# Mutating a minibinder against a Methanoculleus FAS1 domain

A methionine on a helix of this FAS1 domain-containing protein from Methanoculleus marks the site, where it forms a nonpolar patch with a phenylalanine, a valine and a leucine. Acidic residues and lysines lie around it.

Target sequence: MYGCGDLKATPGRGGFSMATILETLRQSEDLNTFVNLVEIADLKGMLNDRGPFTVFAPTDGAFESLSGEALHDLKQNKNRLADVLMWHIVVGVLRLEEVPGMRNPTIKTLQGSELNVSIIDEEFRVNDARIVTGNIGCDNGVIHIIDGVLMQAMAEIVAR

Starting 64-residue minibinder: PISPLEFKLRMLEALQEFLEYLKEKIENSDDEGSDEDKQNRRTYRRVTNYVKELKEEIEEEMAQ

The two are predicted to dock like this:
Amino acid sequence: MYGCGDLKATPGRGGFSMATILETLRQSEDLNTFVNLVEIADLKGMLNDRGPFTVFAPTDGAFESLSGEALHDLKQNKNRLADVLMWHIVVGVLRLEEVPGMRNPTIKTLQGSELNVSIIDEEFRVNDARIVTGNIGCDNGVIHIIDGVLMQAMAEIVAR
Amino acid sequence: PISPLEFKLRMLEALQEFLEYLKEKIENSDDEGSDEDKQNRRTYRRVTNYVKELKEEIEEEMAQ
């Protein structure tokens, strides 16, 4: 029952399937708000499909600065919510080890805006948010956990 | 490490596969004009434009 003395041979030993991005997000104790918003916006089917995607997932702590009214209003307009969430989704895979080889790494999101992925003082960032846990491999892409909500998307919510 | 050109080629391939996904969702929609259908069509147009721009960037870099 406790035969866990084996050395690690390979991750994903039981085949090459890893959890999808959405399955992996749901297993985190700190990404509940992001998952809830993805479900409200009807994006879960896409995030479980082929990809590959890169998702910049804000922590629950990153969402705590929002007023309850702002979050409620976001949940009431699914098209606007989807656009905000698509600021956090990129088609394709970006691993953090690829960033140092790029002069000015900008990447377009599904929303249409560009993100800067940078290294400042040995910390990886997307725009102004720090990547607190990166390179989480999934069956259909990669997750990078960030400590802030991308501010341009949130400003659009407040504006109307 | 991969070159900027190799990264762009990888991204182009992923975007083209995602367009196929969106095309299937749009063609198989049971509820044309729904919020989901409108979002898929808008996303399809955006990604189509990305593919076009990215191809131009790749062609310019290969010509250098």

All structures and binding outcomes here are computational predictions from a model, not measured results.

The binder presents two helices. On the first, F18 rests on that patch (target M46, F53, V91 and L110), and R10 pairs with target E98. On the second, R46 and E53 form salt bridges with target D83 and K108. Each variant is made from and compared with the reference, the best design so far.

## R42Q

R42Q, on the second helix, makes the binder far less likely to bind, by the model. The arginine only grazes target D83, yet with glutamine the binder has no reliable placement. Losing a positive charge near an aspartate may matter, but so slight a contact does not explain so large an effect.

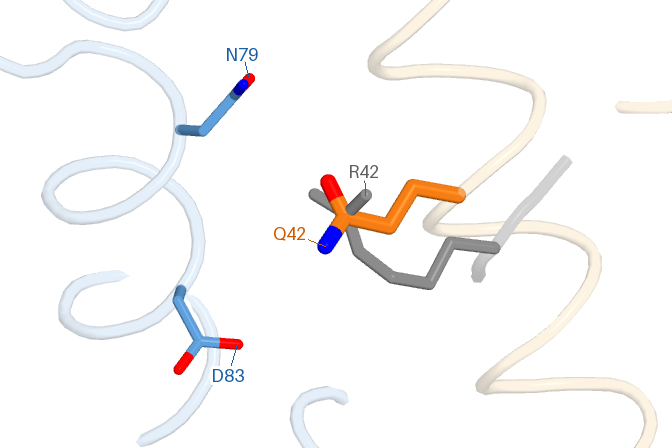
R42Q near target N79 and D83, with the old side chain gray, the new one orange and target residues blue. In every panel, a dashed line is a polar contact in that particular model; some don't hold up in repeat predictions, and the text doesn't count them.

## R46G+V47I+E53A

With R46G+V47I+E53A on the second helix, predicted binding is much less likely, and no dependable pose emerges. Glycine and alanine cannot reproduce the salt bridges to target D83 and K108, and glycine also tends to weaken helices. Binder V47 only brushes target L110. The three effects cannot be separated.

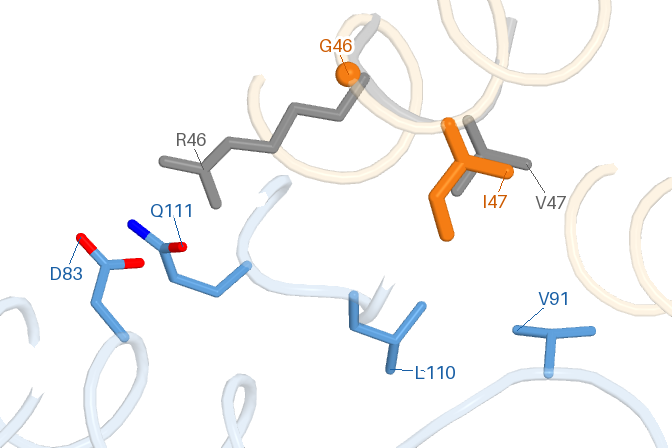
R46G and V47I laid onto the earlier design's pose, with target D83, V91, L110 and Q111.

## A14S

The A14S variant is more likely to bind, by the model, and becomes the reference. Alanine and serine both sit against target P52 from the first helix, while binder M11 gains a contact with target I107. The hydroxyl shows no new hydrogen bond, so a small adjustment in packing is a tentative explanation.

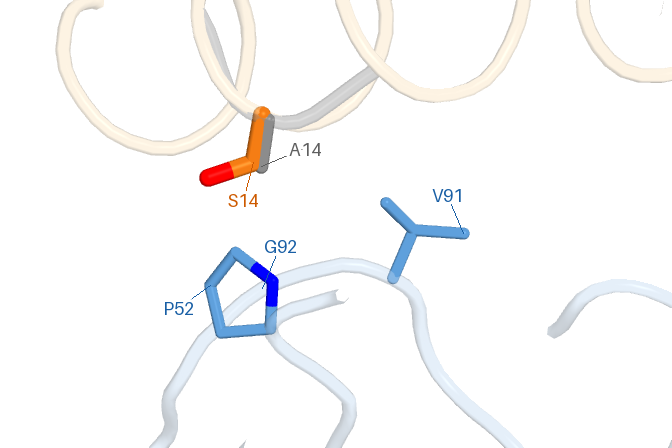
A14S with target P52, V91 and G92.

## Y21F+N40R+T43A

Y21F+N40R+T43A raises the modelled likelihood of binding, and all three mutations are carried forward. On the first helix, F21 keeps the tyrosine's contact with target D49 but leaves target M46. On the second, A43 settles against M46, where threonine only skims target M86 and L110, and R40 just reaches M46, where asparagine has no steady partner. Repacking around the methionine may be the benefit, though no single mutation can be credited.

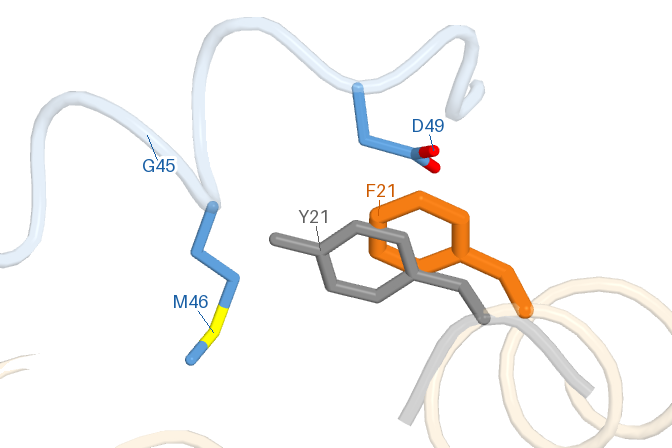
Y21F with target G45, M46 and D49.

## R10K

R10K leaves the predicted chance of binding about the same, so the reference keeps arginine. From the first helix, lysine preserves both the salt bridge to target E98 and the hydrogen bond to the backbone of target V93. Either long, positive side chain seems to serve.

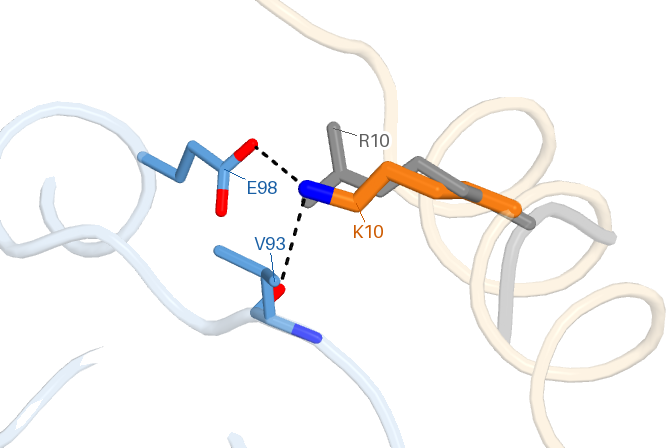
R10K with target V93 and E98.

## F21M

By the model, F21M is about as likely to bind as the reference, and it is not retained. Methionine lies against target D49 as the ring does. Binder K25 gains a salt bridge to that aspartate, with no evident benefit.

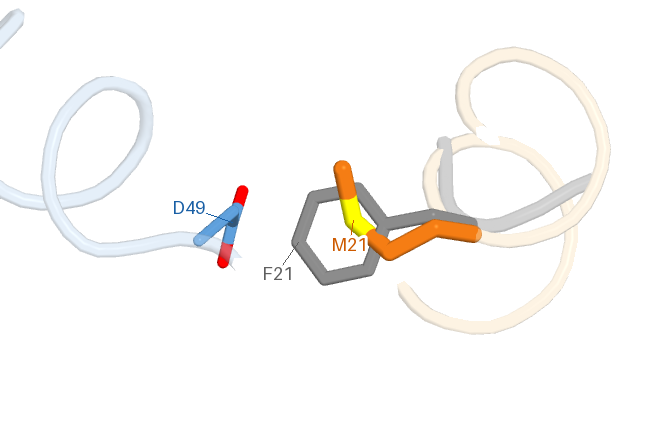
F21M beside target D49.

## F21L

F21L also makes no appreciable difference to the prediction, and phenylalanine stays. Leucine maintains the contact with target D49, and the bridge from binder K25 appears again. Position 21 apparently accepts a sizeable nonpolar side chain, aromatic or not.

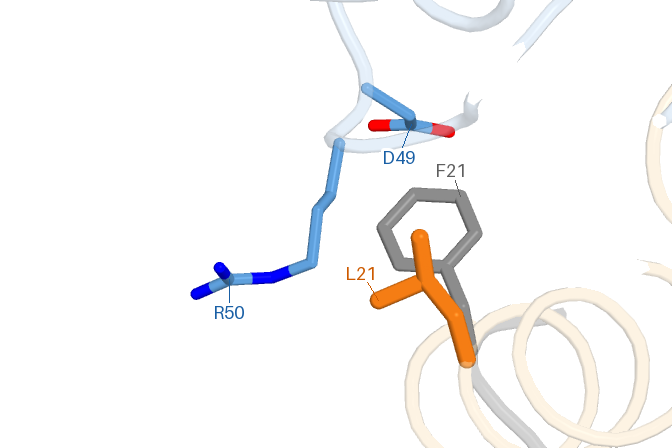
F21L with target D49 and R50.

## P4A+S14D+R46L

The model finds P4A+S14D+R46L less likely to bind. Leucine at 46 still touches target Q111 but loses the hydrogen bond to its backbone and the salt bridge to target D83. On the first helix, position 4 stays marginal, while D14 presses on target P52 and G92 and binder M11 loses G92. Both the missing arginine and a carboxylate against that loop could be costly. A new bridge from binder E57 to target K108 does not compensate.

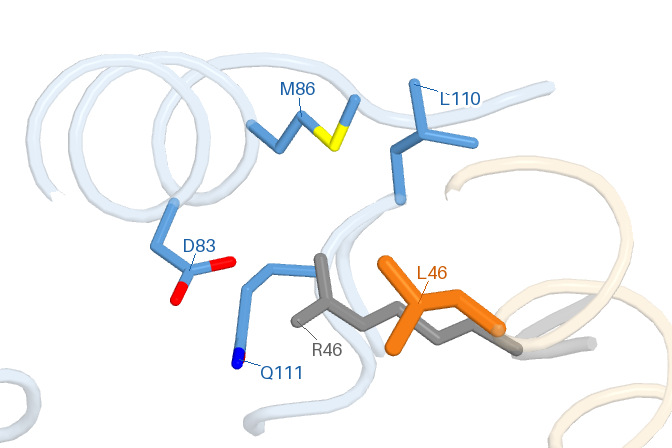
R46L with target D83, M86, L110 and Q111.

## F18L+E36N+Q39F

F18L+E36N+Q39F is far less likely to bind, according to the model, which cannot place it with confidence. Leucine removes the ring that covers target M46, F53 and V91. On the second helix, E36 has only glancing contacts, while a bulky ring replaces the glutamine lying against target L43. Poorer filling at 18 and crowding at 39 are both plausible causes.

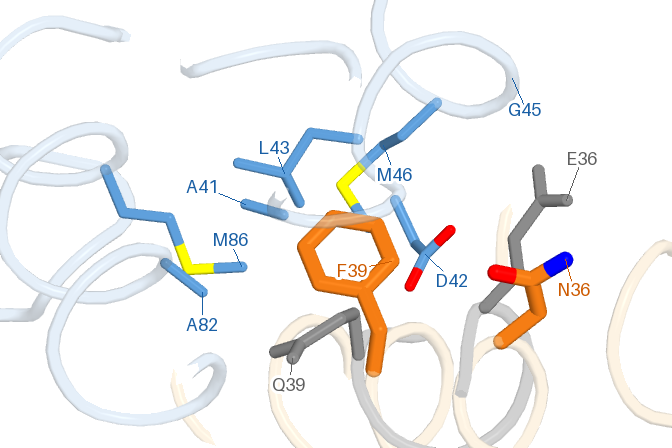
Q39F and E36N laid onto the earlier design's pose, with target residues including D42, L43, G45 and M46.

## F7M

F7M, early in the first helix, lowers the computed likelihood of binding. Phenylalanine fits against target L94, M102 and I107. Methionine keeps only M102 of these and touches target E98, which binder I2 lets go. A broad, rigid ring probably fills this nonpolar cluster better than a flexible chain.

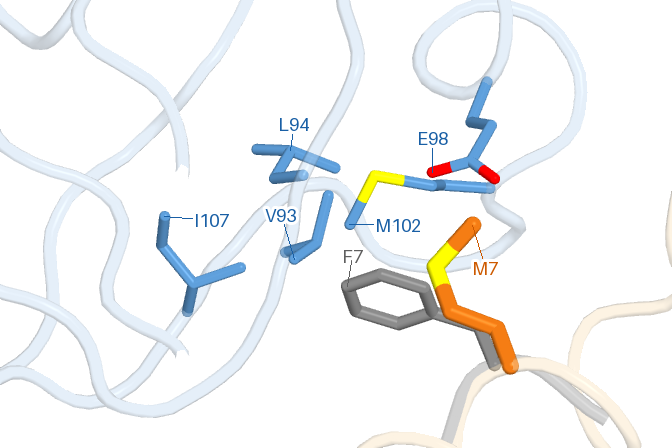
F7M with target V93, L94, E98, M102 and I107.

## S14I+F21Y+Q39L

Binding is predicted to be less likely with S14I+F21Y+Q39L. Locally, each mutation adds something: I14 lies closer on target P52 and G92, Y21 hydrogen bonds to target D49, and L39 reaches target D42 and M86 as well as L43. However, binder I2 leaves target E98, M11 leaves target G92, and R10 loses its bond to the target V93 backbone. The larger residue at 14 may lift the first helix, since the M11 contact also disappears with D14, but neither variant isolates this.

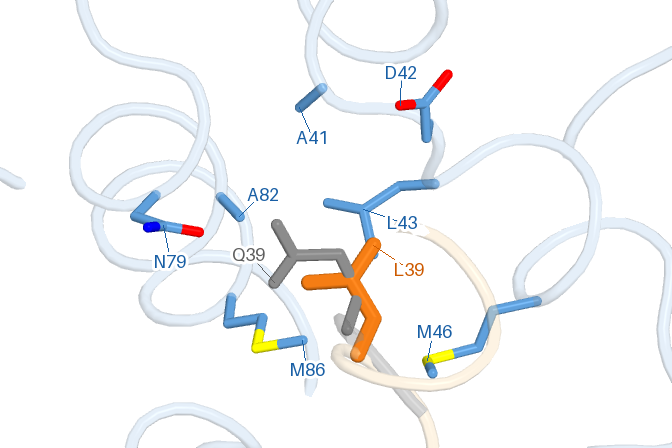
Q39L with target residues including D42, L43, M46 and M86.

## F18M+Q39F+R42Q

For F18M+Q39F+R42Q, the modelled chance of binding falls steeply, and no trustworthy pose remains. The variant replaces the ring on the nonpolar patch, the glutamine against target L43 and an arginine that now bridges to target D83. All three positions figure in earlier large losses, so the blame cannot be assigned.

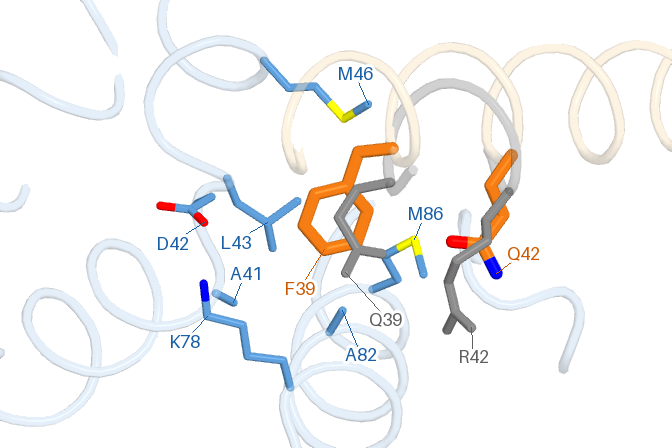
Q39F and R42Q with target residues including L43, K78, A82 and M86.

## A43V+R46Q+E53M

A43V+R46Q+E53M, all on the second helix, is less likely to bind, by the model. Valine touches target M86 in addition to M46. Q46 keeps the hydrogen bond to the target Q111 backbone and M53 still lies against target K108, but the salt bridges from these positions are gone, as is one between binder D35 and target K78. The added packing seems a poor exchange for the charge pairs.

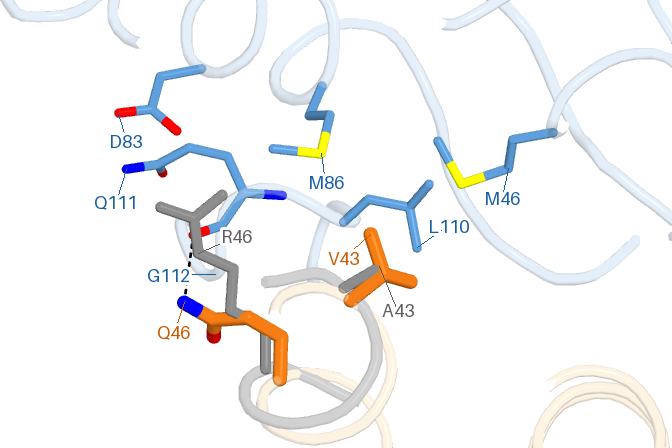
R46Q and A43V with target M46, D83, M86, L110, Q111 and G112.

## F18Y

F18Y makes binding more likely in the model and joins the reference. The ring stays on target F53 and V91, and its new hydroxyl hydrogen bonds to target D49. Binder R40 takes over the packing on target M46, bonds to the backbone of target G45 and forms a salt bridge with D49. Tyrosine appears to suit this boundary between nonpolar surface and acidic loop, and it may help organize the arginine introduced earlier.

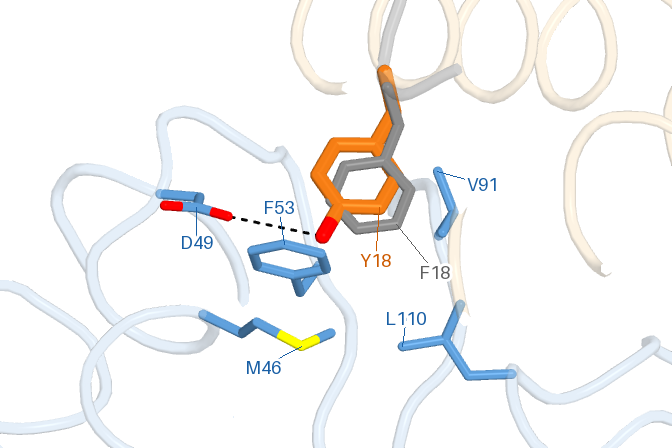
F18Y with target M46, D49, F53, V91 and L110.

## L15Y

The predicted likelihood of binding holds roughly level with L15Y, which is not kept. Tyrosine rests on target V91 from the first helix, as leucine does. On the second helix, R46 gains hydrogen bonds to the target backbone while Q39 and Y50 give some up, perhaps an even trade.

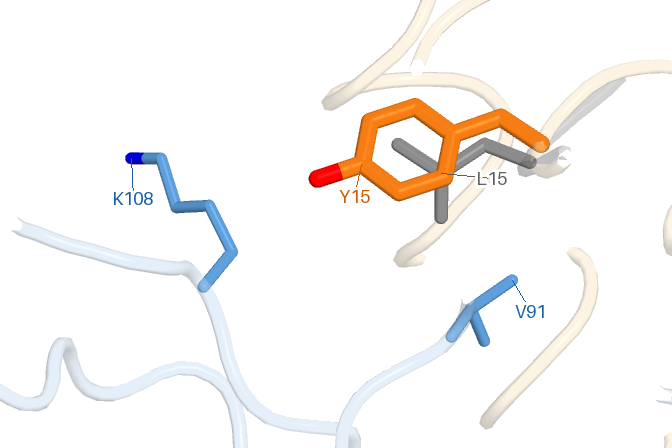
L15Y with target V91 and K108.

## R42L

R42L is neither more nor less likely to bind, by the model, and the reference stands. Leucine gives up the salt bridge and only just reaches target D83. That bridge is evidently dispensable here, so lost charge alone is an inadequate account of R42Q. The intervening mutations may make the interface more tolerant, or leucine may support the helix better; the contacts do not decide it.

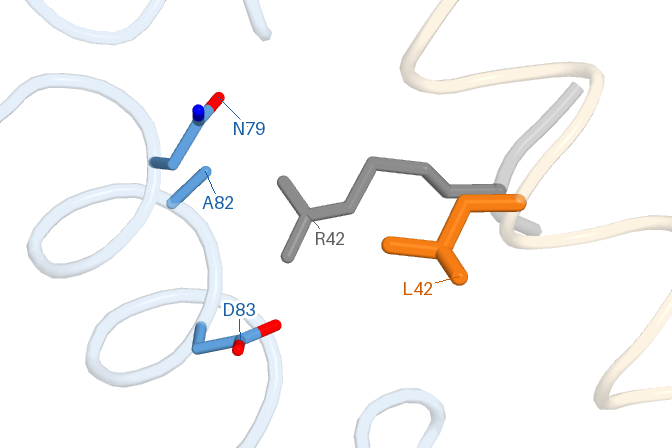
R42L with target N79, A82 and D83.

## R10Y

With R10Y, the model makes binding far less likely. Tyrosine still hydrogen bonds to the backbone of target V93, but the salt bridge to target E98 vanishes and binder M11 comes off target G92. Because lysine is tolerated here, positive charge is probably what this position needs.

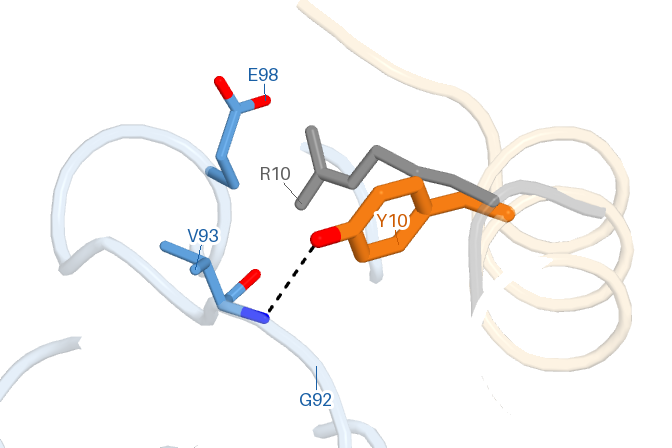
R10Y with target G92, V93 and E98.

## L15V

L15V leaves predicted binding essentially unchanged and is not adopted. Valine still reaches target V91. Binder Y50 loses contacts with target L110 and Q111, while binder R46 gains a bond to the Q111 backbone. Side chains of quite different sizes seem adequate at 15.

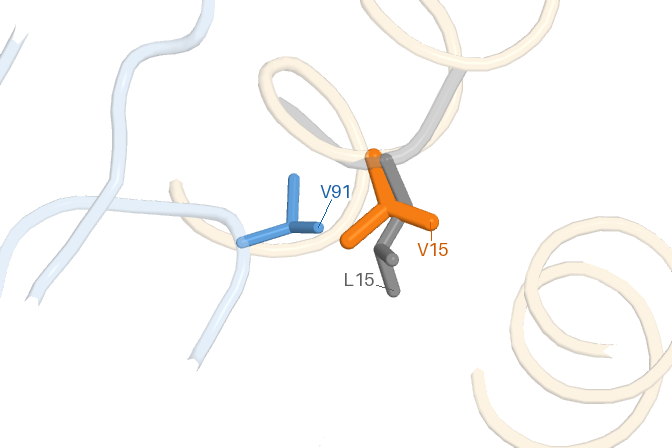
L15V beside target V91.

## What the target asks of a binder

The best design overall is the F18Y variant, which carries A14S+F18Y+Y21F+N40R+T43A. By the model, it is far more likely to bind than the starting design, and its interface is confidently predicted.

Final sequence: PISPLEFKLRMLESLQEYLEFLKEKIENSDDEGSDEDKQRRRAYRRVTNYVKELKEEIEEEMAQ

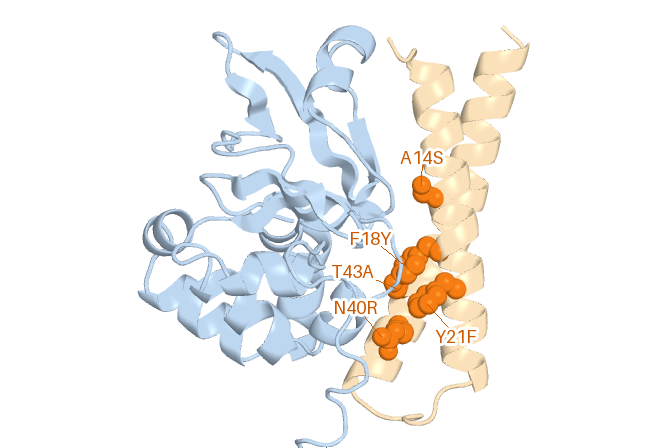
The whole final complex, with the target pale blue, the binder pale orange and side chains that differ from the start as orange spheres.

On the binder's first helix, the predictions favor phenylalanine at 7 against target L94, M102 and I107, and arginine or lysine at 10 facing target E98. At 18 they favor tyrosine, which covers target F53 and V91 while bonding to target D49. Serine is preferred to alanine at 14. Position 15 accepts leucine, valine or tyrosine, and 21 accepts phenylalanine, methionine or leucine.

On the second helix, they favor R40 toward target M46 and D49, R46 toward target D83 and E53 toward target K108, although this evidence comes from combined mutations. In the final model, binder Q39 and Y50 also bond to the target backbone, while the salt bridge from R42 appears optional.

The predictions argue against methionine at 7, an uncharged ring at 10 and, at least in the starting design, glutamine at 42. Less directly, they disfavor larger residues at 14, loss of the ring at 18, phenylalanine at 39 and removal of the charges at 46 and 53. Extra local contacts offer no assurance of better predicted binding when existing ones are lost elsewhere.